User: What is the target?

Model: It is a RuvC-like resolvase from Caudoviricetes, the tailed phages, or possibly one domain of that protein.

User: Here is the target sequence: MRWVSVDPGEEYVGFCAWEDDQVVECFATTPRESFDLLEEHQPRTLVVEEFRLYPDKAKSLSRTTLVTAQHVGALTYWAFLHHCPVYLQSASVKKPTAAYCRAHDLQLVPPGKGSHAQDAQVHGYHWLLRHQGKPAHQTDLFGQFPYTTGGGDLL

And here is the starting design, a 94-residue minibinder: EAFYLNAPDRKASVQIDNKTVEVIGGLSLLYASDGDDKRAVVKVLDKVYPFKNVTNVKKKRRKDYVVFSFDAVLEDSKDPKDIHHVRIKRENPQ

A model of the two together, with the target as the first chain:
């Protein structure tokens, strides 16, 4: 089953595409490109970080915060048009889920500039843990020390 | 910046210089950039190729496939001029 988890935003959007419990792609992109990627991937499920306005933040509301809320709305509308169920997840799930990933060798992409790609992947792992049980151990090139190819032909 | 690409149960190929390996599954790429420190790790079946000094990064998306290419030096190389060209192609499902 193909699905996508998204960390929405104004300039940087975390985009993580999945097939069952395997990451297929994970990177930071732009809001416009996120829709091109949704069209390319045709996900059956969309997982998005919930936009939430807390009372003490309302006094310092910025244009960037409103644009992020608009991006979430646009993602939800895209999903409605494409008959794609949406799951909204609180930002508060990220820290415990990332800790779970570290404890269980579920490797995350590096944070880079900001943590948008990693945050999208973390939201995906939270969704898996909540809806499909524990993900399988992911053996990947993030693990052990880099393998040495030795001499001779590389391939 | 980070870019992860995997090919679970999909046709993919990796080309390093003038050699190409085609696989179904068993290919993954991690590209990571932290300022001037640009690195990539390519896994093909049971082999892992860690690269440093990554340059000339190109990403191409088409309906049927994704291509990621770059130039880099092997992590354990002592010759910064021993530059390899790497091209990864993964087919999309459909």
């Amino acid at each position: 089953m193909r699905w996508v988890s998204v960390d929405p935003g104004e300039e940087y959007v975390g985009f993580c595409a999945w097939e069952d419990d395997q990451v297929v792609e994970c990177f930071a992109t732009t809001p416009r490109e996120s829709f091109d990627l949704l069209e390319e991937h045709q996900p059956r499920t969309l997982v998005v970080e919930e936009f939430r306005l807390y009372p003490d933040k309302a006094k310092s509301l910025s244009r960037t915060t409103l644009v992020t809320a608009q991006h979430v709305g646009a993602l939800t509308y895209w999903a409605f048009l494409h008959h794609c169920p949406v799951y909204l997840q609180s930002a508060s799930v990220k820290k415990p889920t990332a800790a779970y990933c570290r404890a269980h060798d579920l490797q995350l992409v590096p944070p880079g500039k900001g943590s948008h790609a990693q945050d999208a992947q973390v939201h995906g792992y939270h969704w898996l843990l909540r809806h499909q049980g524990k993900p399988a151990h992911q053996t990947d090139l993030f693990g052990q020390f880099p393998y040495t190819t030795g001499g001779g032909d590389l391939l | 910046e980070a870019f992860y690409l995997n090919a679970p149960d999909r046709k993919a190929s990796v080309q390093i210089d003038n050699k190409t390996v085609e696989v179904i599954g068993g290919l993954s790429l991690l590209y990571a950039s932290d300022g001037d420190d640009k690195r990539a790790v390519v896994k093909v079946l049971d082999k892992v190729y860690p690269f440093k000094n990554v340059t000339n990064v190109k990403k191409k998306r088409r309906k049927d496939y994704v291509v990621f290419s770059f130039d880099a030096v092997l992590e354990d190389s002592k010759d910064p001029k021993d530059i390899h060209h790497v091209r990864i192609k993964r087919e999309n499902p459909q």

Where does it sit?

Model: It lies along the target's strand from Val23 to Phe27, reaching a helix at Leu37 and Glu40, and loops around Pro110 and from Asp140 to Leu155. Every structure and effect here is computed, not measured. Each trial mutates the template, meaning the best binder so far.

User: The binder's Arg61 forms salt bridges with the target's Glu25 and Glu40 and rests against its Leu37. Tell me if R61Q is predicted to compromise binding.

Model: Yes, severely. No reliable pose emerges, probably because neutral glutamine cannot offset two neighbouring negative charges.

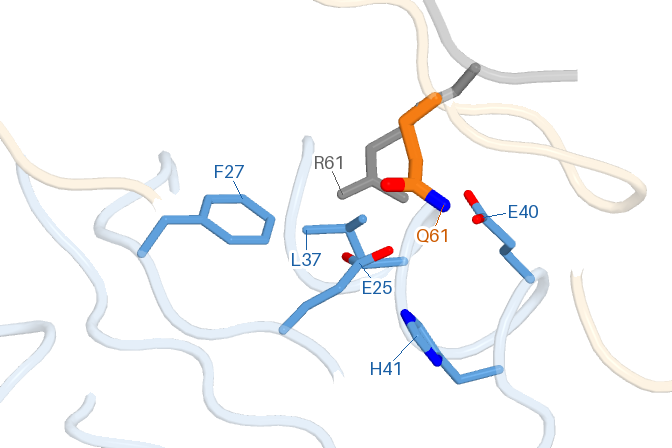
R61Q laid onto the template's pose near the target's Glu25, Leu37 and Glu40, with the old side chain gray, the new one orange and target residues blue. Dashes in these pictures mark polar contacts in a single prediction; the text goes by what most predictions agree on, which may be fewer bonds.

User: The binder's Tyr49 touches the target's Thr149, Leu154 and Leu155, and hydrogen-bonds to the Leu154 backbone. Tell me whether Y49A affects predicted binding.

Model: It seems to: binding weakens. Alanine touches the target's Gly151 and Leu154, but the hydrogen bond goes and the pose shifts. The large ring likely helps seat this stretch of the target.

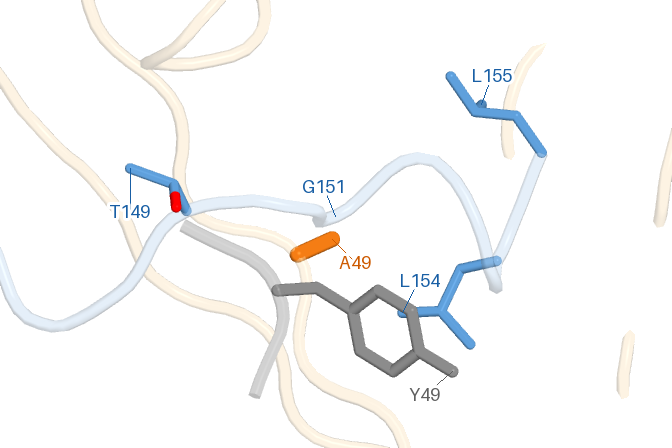
Y49A beside the target's Thr149, Gly151, Leu154 and Leu155.

User: The binder's Val21 contacts the target's Leu155. Relative to the template, would V21I be expected to raise or lower binding?

Model: Raise it, most likely, so V21I enters the template. Isoleucine keeps that contact, and the binder's Val48 now meets the target's Pro146. The extra carbon may fit the leucine more snugly, though the contacts hardly establish that.

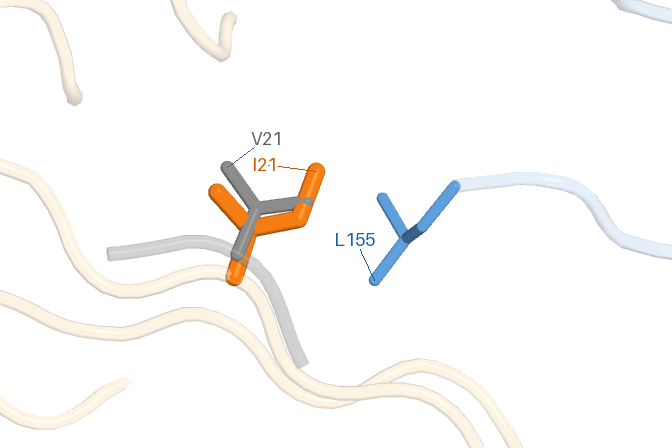
V21I next to the target's Leu155.

User: Tell me if R61A, at the binder arginine bridging the target's Glu25 and Glu40, compromises modelled binding.

Model: Yes, badly, and the model finds no convincing pose. Alanine offers neither the charge nor the reach that this acidic pair seems to need.

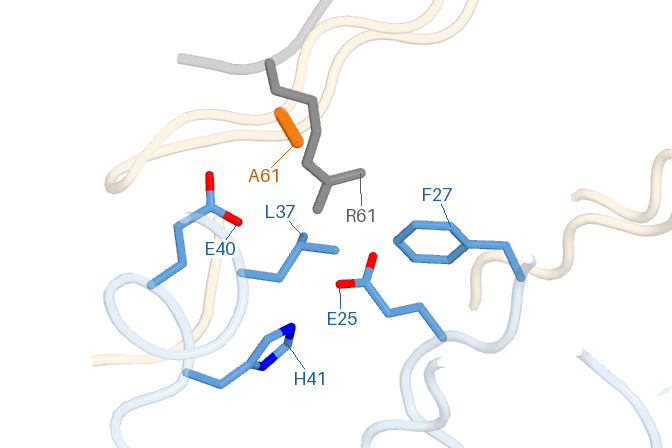
R61A with the target's Glu25, Leu37 and Glu40.

User: The binder's Lys11 has no consistent target contact. Tell me whether K11P affects predicted binding.

Model: It seems to: binding weakens sharply. Proline makes no steady contact either, but nearby the binder's Arg10 loses its salt bridge to the target's Glu19, and its Pro8 leaves the target's Val24. Proline restricts the backbone and lacks an amide hydrogen, so it may distort this strand and the preceding loop.

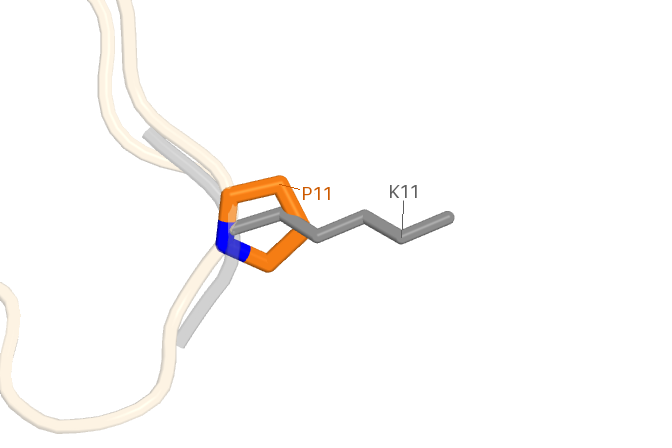
K11P, with no target residue close enough to be drawn.

User: The binder's Arg10 pairs with the target's Glu19. Would R10A be expected to raise or lower binding?

Model: Lower it, most likely by a lot. Alanine has no lasting contact, and the binder's Leu5 and Pro8 lose the target's Glu25 and Val24. The salt bridge plausibly holds this segment in place.

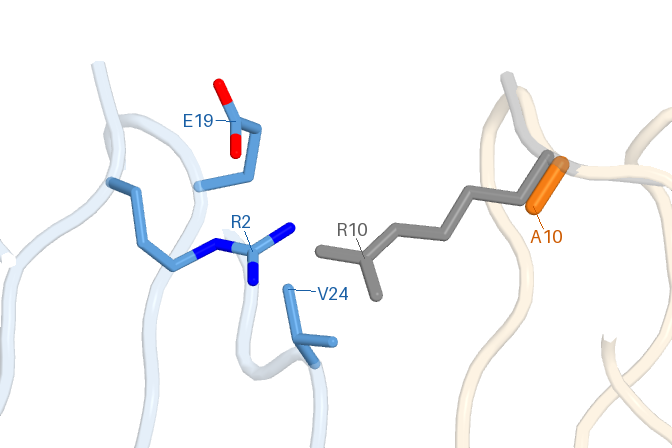
R10A near the target's Arg2, Glu19 and Val24.

User: Tell me if R10I, a bulkier replacement for that partner of the target's Glu19, compromises predicted binding.

Model: Yes, heavily. Isoleucine also finds no steady partner, and the binder's Leu5 and Arg90 stop packing against the target's Glu25. Hydrophobic bulk apparently cannot replace a long, positive side chain.

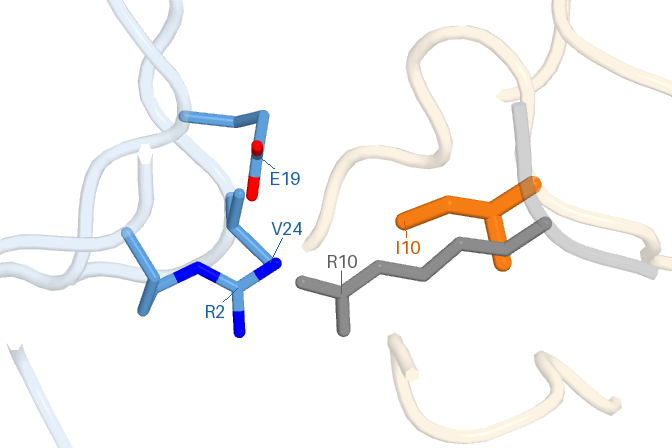
R10I near the target's Arg2, Glu19 and Val24.

User: The binder's Ala32 lies against the target's Pro110. Tell me whether A32S affects modelled binding.

Model: It seems to: binding improves, and A32S joins V21I in the template. Serine keeps the contact, while the binder's Pro50 and Leu74 pick up the target's Tyr147. The hydroxyl shows no hydrogen bond to the target, so the benefit may be indirect.

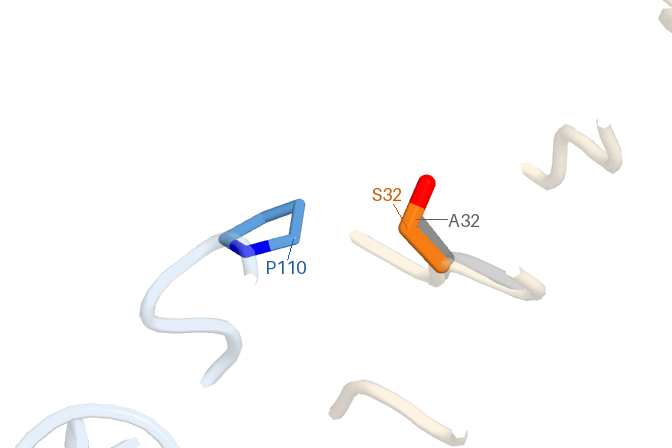
A32S beside the target's Pro110.

User: The binder's Arg61 touches the target's Leu37 as well as the two glutamates. Would R61F be expected to raise or lower binding?

Model: Lower it, most likely far, with no trustworthy pose. A ring might suit leucine, but would leave both glutamates without this positive partner.

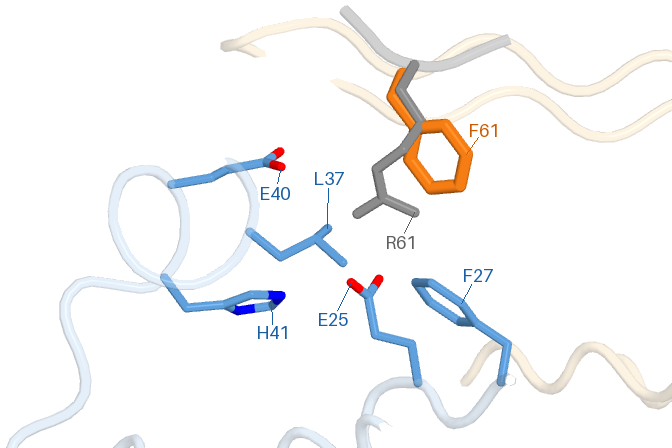
R61F with the target's Glu25, Leu37 and Glu40.

User: The binder's Leu30 rests on the target's Pro110. Tell me if L30W compromises predicted binding.

Model: Yes, greatly. Tryptophan touches both Pro110 and Phe142 of the target, but the binder's Leu74 and Arg90 lose their packing on the target's Tyr147 and Glu25. The big ring may disturb the wider fit, though its own contacts don't explain the drop.

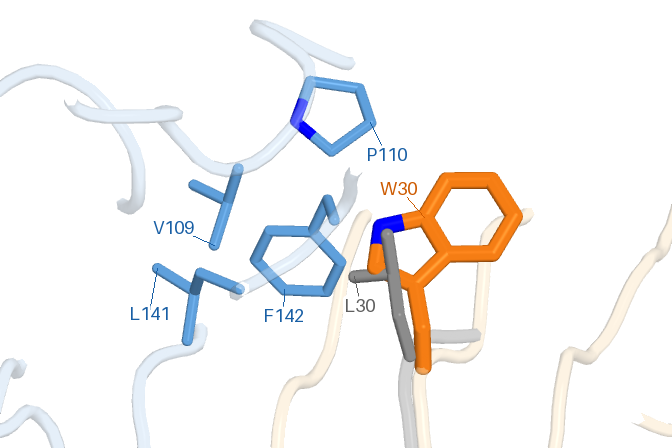
L30W among the target's Val109, Pro110, Leu141 and Phe142.

User: Tell me whether R61H, at the binder's link to the target's Glu25, Leu37 and Glu40, affects predicted binding.

Model: It seems to: binding weakens greatly. Histidine touches the target's Leu37 and hydrogen-bonds to its Glu40, but both salt bridges vanish. Shorter and mostly neutral, it is probably a poor substitute.

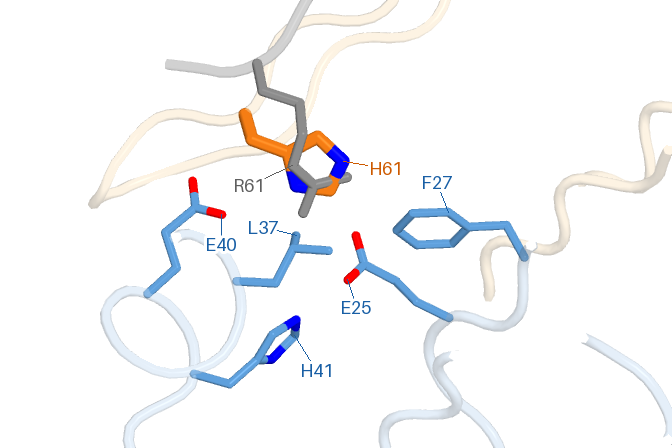
R61H with the target's Glu25, Leu37 and Glu40.

User: The binder's Ile21 sits against the target's Leu155. Would the reversal I21V be expected to raise or lower binding?

Model: Neither; it would likely leave binding about unchanged, and the template keeps isoleucine. Valine holds the same contact, although the binder's Leu74 loses the target's Tyr147. Isoleucine's earlier advantage is therefore uncertain, or depends on the rest of the sequence.

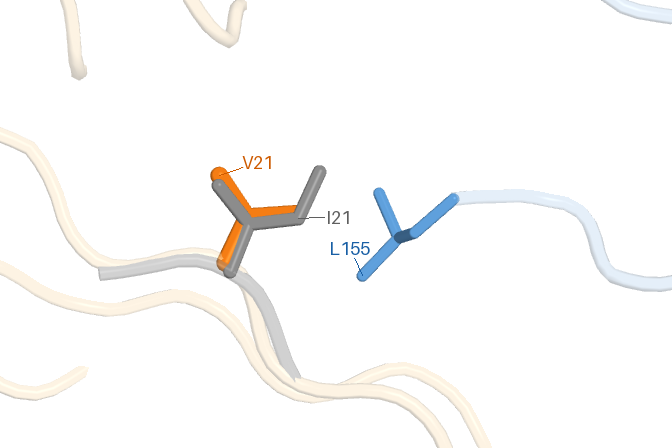
I21V next to the target's Leu155.

User: The binder's Val48 only grazes the target's Pro146 and Tyr147. Tell me if V48E compromises modelled binding.

Model: Yes, it does. Glutamate finds no stable contact, the pose moves, and the binder's Lys19 loses its salt bridge to the target's Asp153. A negative charge probably suits this largely nonpolar stretch poorly.

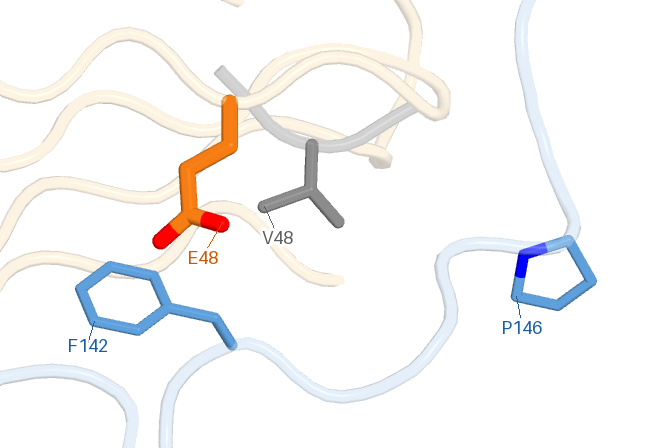
V48E near the target's Phe142 and Pro146.

User: Tell me whether R61M affects predicted binding, given the binder arginine's contacts with the target's Glu25, Leu37 and Glu40.

Model: It seems to: binding weakens drastically. Methionine lies against the target's Phe27 and Leu37 but forms no salt bridge. Every replacement tried here lacks a dependable positive charge, which suggests that length and packing are not enough.

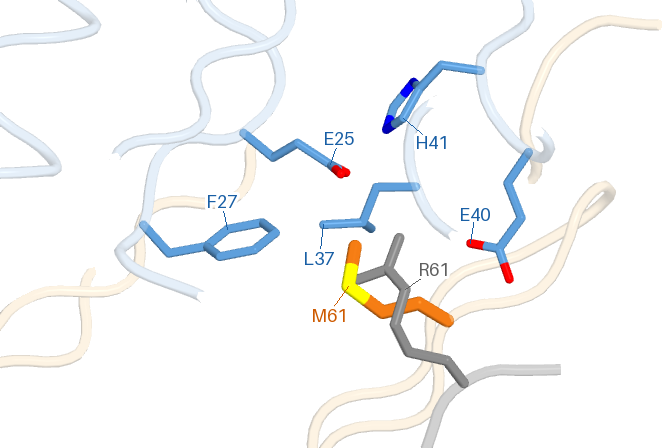
R61M with the target's Glu25, Phe27, Leu37 and Glu40.

User: The binder's Phe3 leans on the target's Phe27. Would F3H be expected to raise or lower binding?

Model: Raise it, most likely, and F3H is kept. Histidine still meets the target's Phe27 and adds a hydrogen bond to its Glu25, while the binder's Arg90 gains a salt bridge to the target's Glu40. A polar ring seems well matched to a spot where aromatic and acidic groups meet.

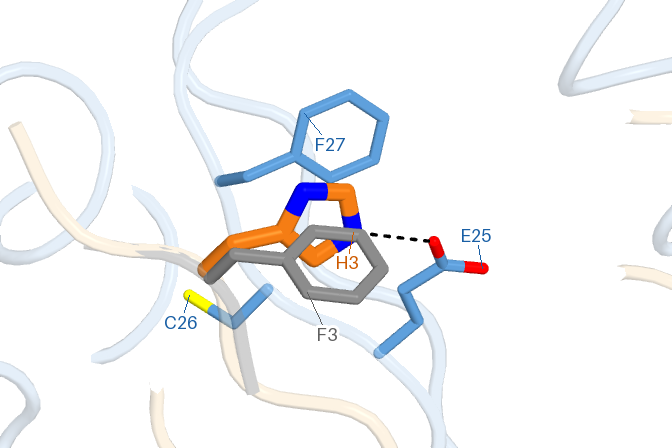
F3H beside the target's Glu25, Cys26 and Phe27.

User: Which design is best overall?

Model: The one carrying V21I, A32S and F3H, with a confidently modelled interface and far better predicted binding than the start.

Its sequence is: EAHYLNAPDRKASVQIDNKTIEVIGGLSLLYSSDGDDKRAVVKVLDKVYPFKNVTNVKKKRRKDYVVFSFDAVLEDSKDPKDIHHVRIKRENPQ

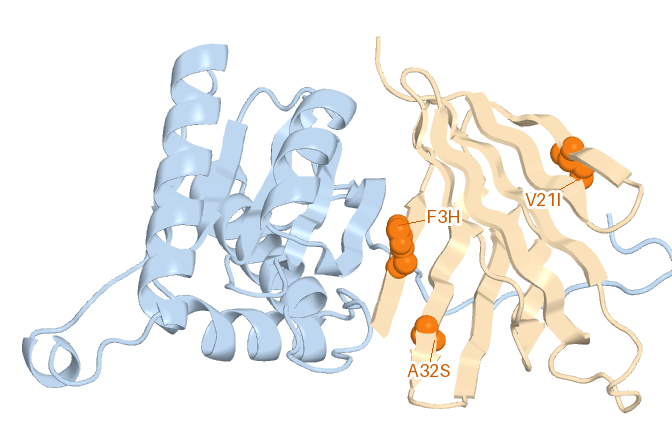
The final complex, with the target pale blue, the binder pale orange and the side chains that differ from the start as orange spheres.

User: What does this target want from a binder?

Model: The predictions favor long, positive side chains facing its glutamates: the binder's Arg61 for the target's Glu25 and Glu40, and its Arg10 for the target's Glu19. The binder's Tyr4 and Asn6, not mutated here, make backbone hydrogen bonds with the target's Cys26 and Val24, and next to them position 3 does better with histidine than phenylalanine.

Toward the target's Leu154 and Leu155, the predictions favor the binder's large Tyr49 and a branched hydrophobic residue at position 21. Against the target's Pro110, they favor leucine at binder position 30 and serine at 32. They argue against uncharged replacements at binder positions 10 and 61, proline at 11, tryptophan at 30, glutamate at 48 and alanine at 49.